A binder for this site on the CRISPR type III-B protein Cmr5 must cover a largely nonpolar patch while accommodating the charged and polar groups around it. The target's helices present Y49, A50 and V53, bordered by acidic D46 and E85, basic K56, and polar Q89, S92 and N93.

Target sequence: MGNLEMMINNVAFKIVKEIENMKKEEKEWKKYKNEIEKALGVLSNDGVYAYWVYCKSKEIDKIFIEKIEPLMKYTKTTLNDGSYEEYFQKLSNDINDLLFFKEILERTLILARYHAKALGDD

The starting minibinder, of 68 residues: MTIEELRDLFEDAIENAETEDGLLQLRRAALRIFDRLFGDDEDPDEDREEFVEFIDDAVREQRRRLAA

Modelled complex:
């Protein structure tokens, strides 16, 4: 398994782990579990900047933006001072890098969706 | 998120876009996200028309800057 493939797997597990922790604390875990599919749909159909806006709008960015930060190290754009808005704006100006990030984030969310099935519907 | 907050996020991105392809992609994304967030509202057509006009104005202004 290559370094990138390992990172994709680790990030996917981290997303699910955070949702599992919310379930144990009897918080809004089901909202976040259900958003994996919806956020993946936004990413796939509408692109990376739309994904960022969607996650912020649904207030799910703590999991779906912050926890995927390790994937950002595989792009030419640098996250400065934790400004995700700036990161995604700059990433959007490099089409090849943007499409690469879209692909690795899609793979990450697909794996997270698969693993999240173990959390149940209730 | 309010419609105004959505306008602000996309205006910021549009003002930083460096290519015509980037502008068109952002316009498409803005309209699709608007529909995802507000498409089920009681009377979305007027709000959507105002949003589209706002986005198109921002795109037109940035396109002008890129041509200068």
């Amino acid at each position: 398994m290559g370094n990138l493939e390992m990172m994709i797997n680790n990030v996917a597990f981290k997303i699910v782990k955070e949702i599992e922790n919310m379930k144990k604390e009897e918080k809004e875990w089901k909202k976040y579990k259900n958003e994996i599919e919806k956020a993946l749909g936004v990413l796939s159909n509408d692109g990376v900047y739309a994904y960022w806006v969607y996650c912020k709008s649904k207030e799910i960015d703590k999991i779906f933006i912050e926890k995927i930060e390790p994937l950002m190290k595989y792009t030419k754009t640098t996250l400065n001072d934790g400004s995700y808005e700036e990161y995604f704006q700059k990433l959007s100006n490099d089409i090849n890098d943007l499409l690469f990030f879209k692909e690795i984030l899609e793979r990450t969310l697909i794996l997270a969706r698969y693993h999240a099935k173990a959390l149940g519907d209730d | 998120m309010t419609i105004e907050e959505l306008r602000d996020l996309f205006e910021d991105a549009i003002e930083n876009a460096e290519t015509e392809d980037g502008l068109l992609q952002l316009r498409r994304a803005a309209l699709r996200i608007f529909d995802r967030l507000f498409g089920d509202d009681e009377d979305p057509d007027e709000d959507r028309e105002e949003f589209v006009e706002f986005i198109d104005d921002a795109v037109r202004e940035q396109r002008r800057r890129l041509a200068a």

The binder meets the site mainly through its first two helices and their connecting loop. All structures and outcomes here come from computation, not experiment. Below, residues belong to the binder unless assigned to the target.

## Design 1: L9I, D21Q

L9 lies against target V53 and K56, with a backbone hydrogen bond to target Y49, while D21 has no steady partner. The edits are predicted to be beneficial, and this becomes the working design. I9 only grazes those neighbours, but Q21 reaches target I95, and D12 and A13 engage target Q89. These gains may outweigh the looser packing, though neither edit is isolated.

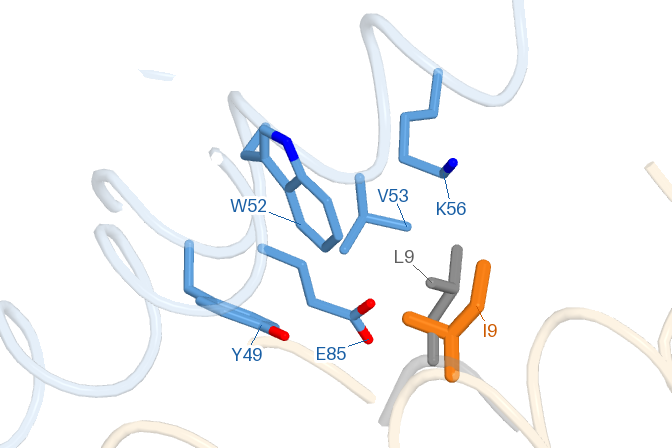
L9I, with the old side chain gray, the new one orange, and target residues including Y49, V53 and K56 blue. The close-ups each come from a single predicted structure, whose polar contacts are dashed; the text counts only contacts that most of the models share.

## Design 2: L6N, F10T, A17V, I33F

F10 covers target Y49 and V53, and I33 meets target Y54; L6 and A17 skim target V53 and N93, respectively. The set is predicted to be strongly deleterious. No reliable binding arrangement emerges, so lost aromatic packing at 10 and crowding at 33 remain conjectures.

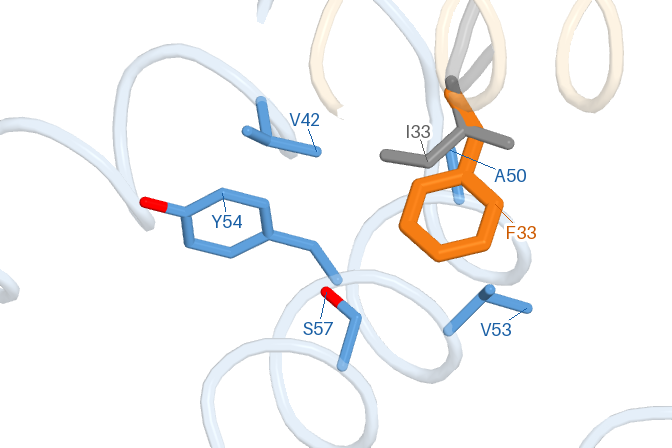
I33F laid onto the earlier design's pose, near target A50, V53 and Y54.

## Design 3: A13Y, L26V

A13 in the first helix and L26 in the second both touch target Y49, and A13 also meets target Q89. The prediction is strongly deleterious, and the binder cannot be placed with confidence. Tyrosine may overfill a space suited to a methyl group, while valine may fall short of the target's ring.

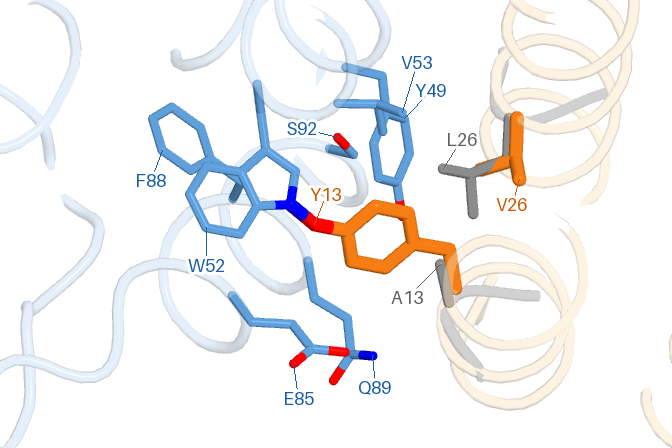
A13Y and L26V beside target Y49, Q89 and S92.

## Design 4: R36W

R36, in the second helix, forms a salt bridge with target D46 and leans on target V42 and Y54. This single edit is predicted to be highly deleterious. No dependable complex results, suggesting that a bulky neutral ring cannot replace a flexible cation beside the carboxylate.

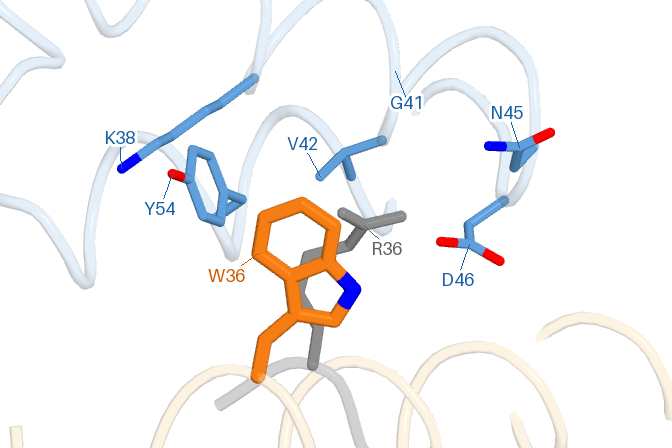
R36W among target V42, D46 and Y54.

## Design 5: G22E, A29Y

Along the second helix, G22 brushes target S92 and N93, and A29 sits against target A50. Together the edits are predicted to be severely deleterious. The binder's position becomes uncertain, perhaps because one or both larger side chains prevent the helix from approaching closely.

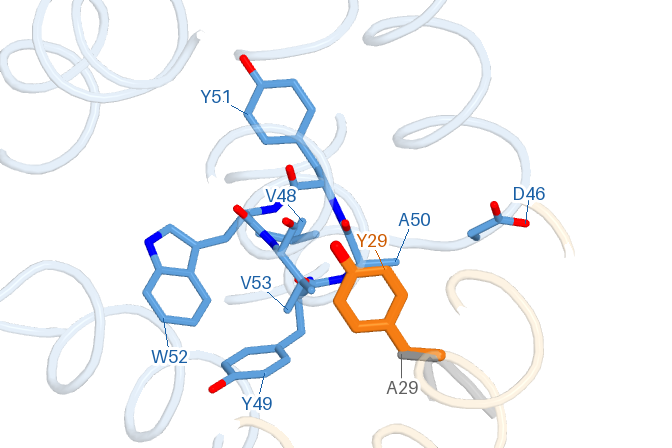
A29Y superimposed on the earlier design's pose, near target D46, Y49 and A50.

## Design 6: I9V, L37F

I9 lightly touches target Y49, V53 and K56, while L37 rests on target S57. A strongly deleterious effect is predicted. V9 loses the glancing contact with target K56, and F37 adds packing against target Y54. These modest shifts do not explain so large a setback.

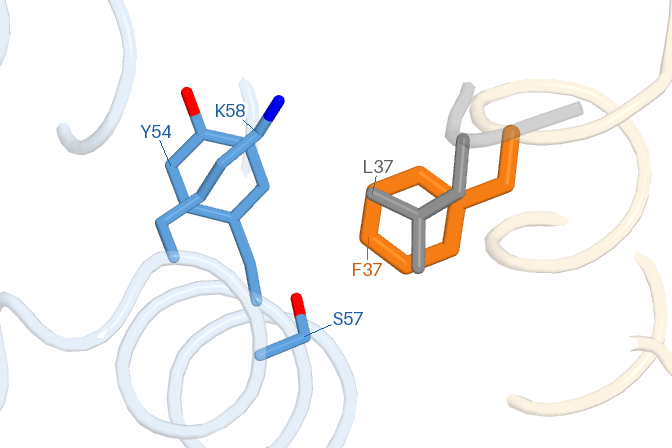
L37F beside target Y54, S57 and K58.

## Design 7: R32K, R36Y

Both arginines form salt bridges with target D46. R32 also hydrogen-bonds to the backbone of target N45, and R36 touches target V42 and Y54. Replacing them is predicted to be highly deleterious. K32 still touches target D46 and Y36 hydrogen-bonds to it, but both salt bridges vanish, as does the backbone bond. Contact alone appears a poor substitute for charge pairing.

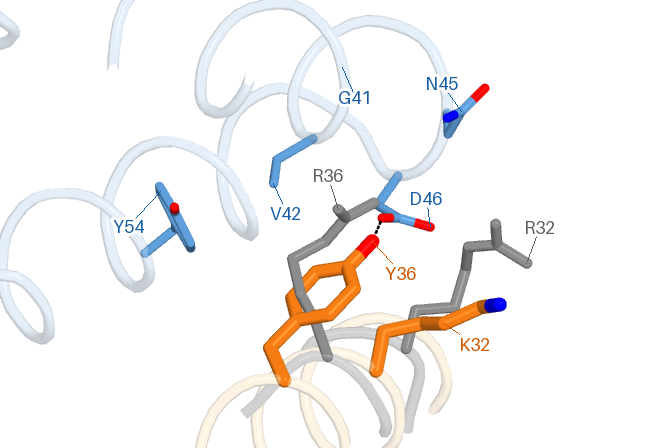
R36Y and R32K around target V42, N45 and D46.

## Design 8: L6Y, D12L, A13Y, Q25V

L6 grazes target V53, D12 hydrogen-bonds to target Q89, A13 meets target Y49 and Q89, and Q25 touches target L98. The combination is predicted to be strongly deleterious, leaving no trustworthy arrangement. It shares A13Y with design 3, which makes crowding there plausible but unproven.

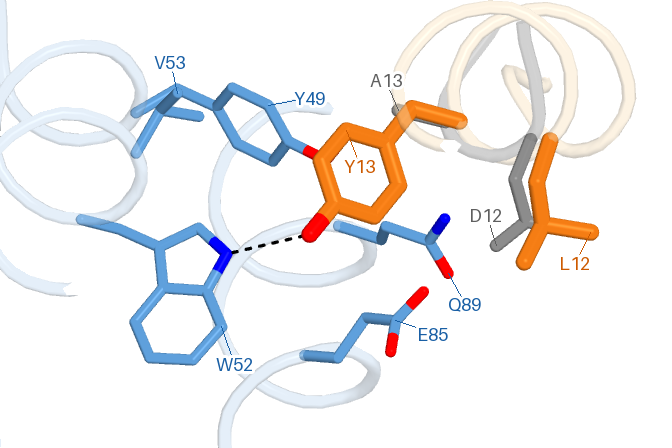
A13Y and D12L near target Y49, E85 and Q89.

## Design 9: A17L, Q21I

A17, in the loop, scarcely reaches target N93, and Q21 lies against target I95. This pair is predicted to be deleterious. L17 gains packing with target S92 and N93, but I21 has no steady partner, and A13, A29 and R32 each lose an interaction. The larger loop residue may shift the binder in a way that new contacts elsewhere do not repay.

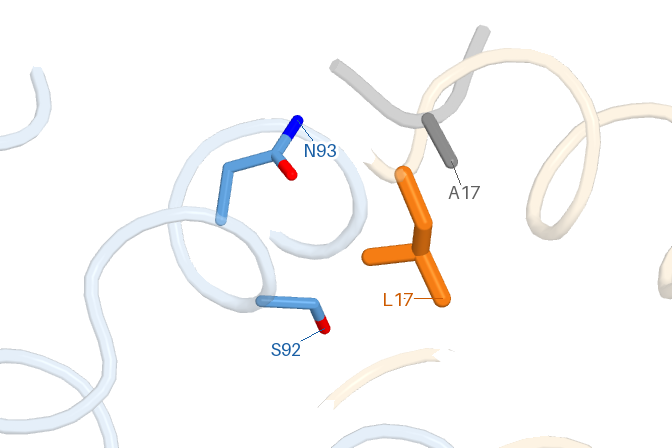
A17L next to target S92 and N93.

## Design 10: L26Y

L26 extends from the second helix to target Y49. The edit is predicted to be beneficial and joins the working design. Y26 keeps that contact and also reaches target S92, while M1 gains target K56 and I33 gains target A50. R32 loses its bond to the target backbone, but the broader ring probably fills this space better than leucine.

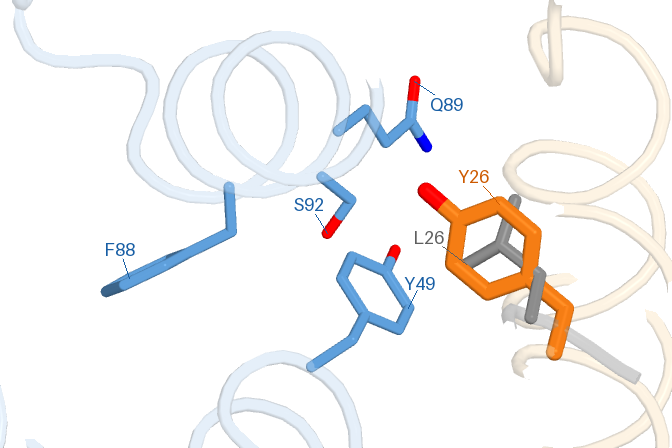
L26Y among target Y49, F88, Q89 and S92.

## Design 11: E4D, Q25N, Y26H, I33V

E4 has no steady contact, Q25 skims target I95 and L98, Y26 spans target Y49 and S92, and I33 meets target A50. The predicted effect is deleterious. V33 keeps its partner, but H26 loses target S92, and M1, I9 and A13 shed contacts. The smaller, more polar ring is one possible cause.

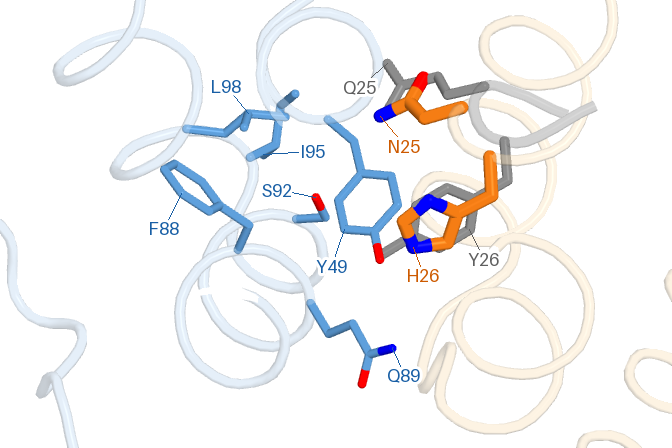
Y26H and Q25N near target Y49, S92, I95 and L98.

## Design 12: I33V, R64E

I33 touches target A50, whereas R64, in the third helix, makes no lasting contact. These edits are predicted to be neutral, and the working design stays as it is. V33 still meets target A50 and E64 remains unengaged, so isoleucine's extra carbon seems dispensable.

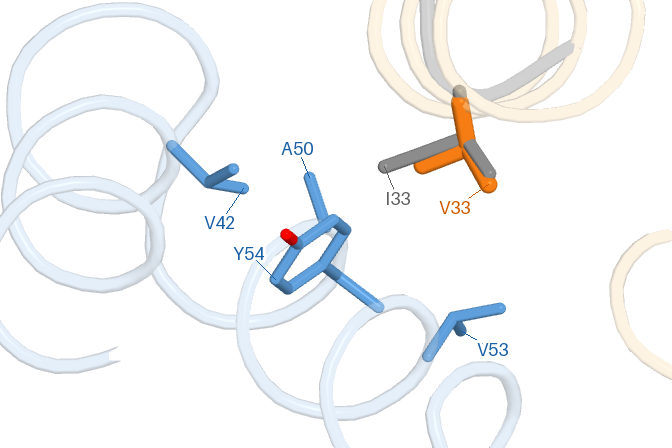
I33V beside target A50, V53 and Y54.

## Design 13: Q25N, Y26H, R32K, V52I

Q25 brushes target I95 and L98, Y26 covers target Y49 and S92, R32 pairs with target D46, and V52 has no steady target partner. The set is predicted to be deleterious. N25 gains a hydrogen bond to the backbone of target S92, but H26 no longer reaches that residue, K32 forms no salt bridge, and N16 and E18 lose interactions with target N93. Lysine keeps the charge yet may lack arginine's reach and geometry.

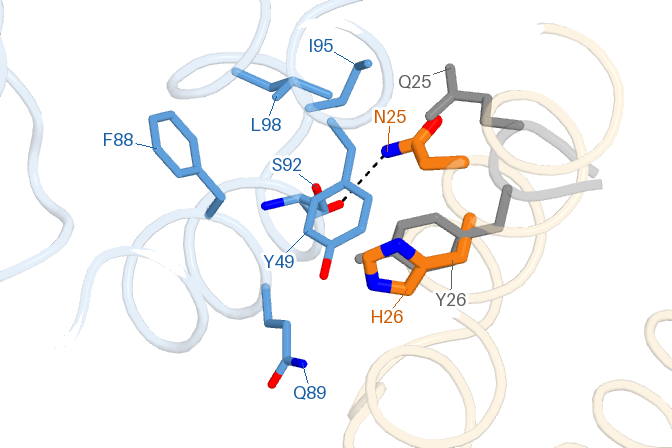
Y26H and Q25N with target Y49, S92 and L98.

## Design 14: D12S, G22A, Y26F, I33V

D12 hydrogen-bonds to target Q89 but sits near the like charge of target E85. G22 now has no steady contact, Y26 spans target Y49 and S92, and I33 touches target A50. The edits are predicted to be beneficial, and all enter the working design. S12 keeps the hydrogen bond without the charge, A22 meets target N93, and F26 and V33 preserve their packing. Reduced repulsion and a well-placed methyl group may both contribute, and the tyrosine hydroxyl appears unnecessary.

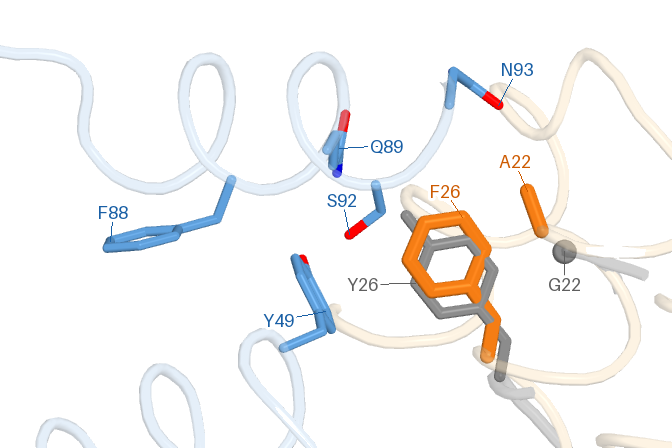
Y26F and G22A beside target Y49, S92 and N93.

## Design 15: M1Y, F10M, A29Q, R36E

M1 rests on target K56 and S57, F10 on target Y49 and V53, and A29 on target A50, while R36 pairs with target D46. The outcome is predicted to be strongly deleterious. Y1 and Q29 add contacts, but M10 loses target V53. E36 forms a salt bridge with target K38 yet brings negative charge close to target D46, which plausibly contributes to the loss.

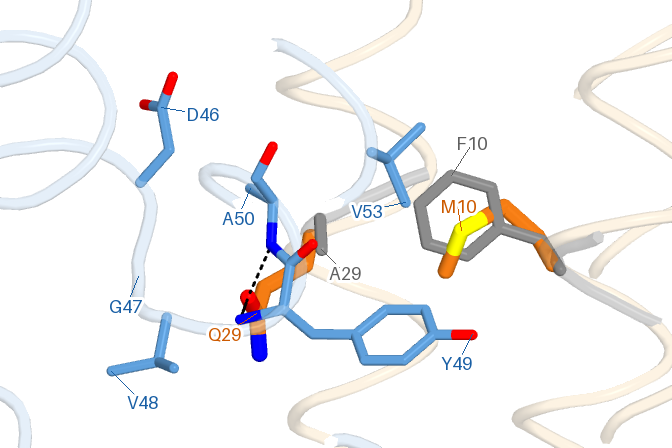
A29Q and F10M near target G47, Y49, A50 and V53.

## Design 16: S12H, A13L, E18L, R32K

S12 hydrogen-bonds to target Q89, A13 fits against target Y49 and Q89, E18 holds target N93, and R32 pairs with target D46. These edits are predicted to be severely deleterious. No convincing complex is modelled, though bulk at 13 and lysine at 32 both echo earlier setbacks.

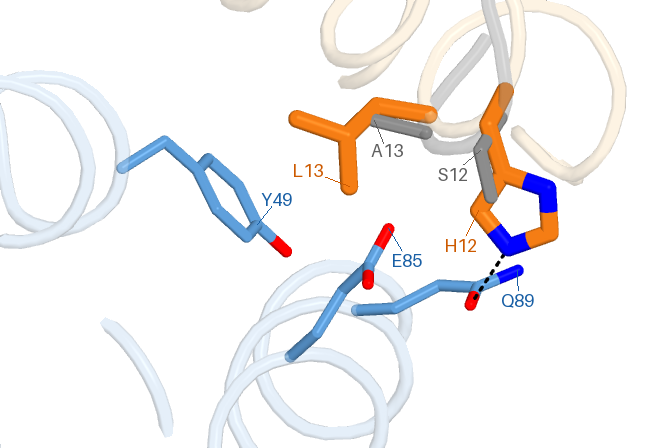
A13L and S12H beside target Y49, E85 and Q89.

## What the site favors

Design 14 is the best overall, predicted to bind far better than the start. It carries L9I, D12S, D21Q, G22A, L26F and I33V.

Final sequence: MTIEELRDIFESAIENAETEQALLQFRRAALRVFDRLFGDDEDPDEDREEFVEFIDDAVREQRRRLAA

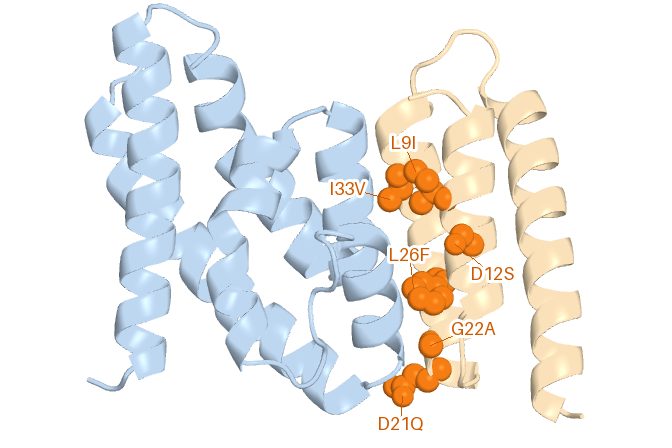
The final complex, with the target pale blue, the binder pale orange, and side chains that differ from the start as orange spheres.

The predictions favor nonpolar cover for target Y49 and V53, supplied by I9, F10 and a phenylalanine or tyrosine at 26 that also reaches target S92. They favor arginines at 32 and 36 to pair with target D46, and alanines at 13, 22 and 29, where the helices seem to approach closely. Valine or isoleucine serves at 33.

At the rim, the preferred design offers an uncharged hydrogen-bonding residue at 12 for target Q89, glutamine at 21 against target I95, and backbone hydrogen bonds linking N16 and E18 to target N93.

The predictions argue most directly against tryptophan in place of R36. They also disfavor tyrosine or glutamate there, bulk at the alanine positions, histidine at 26 and lysine at 32, although those warnings rest on designs with several edits.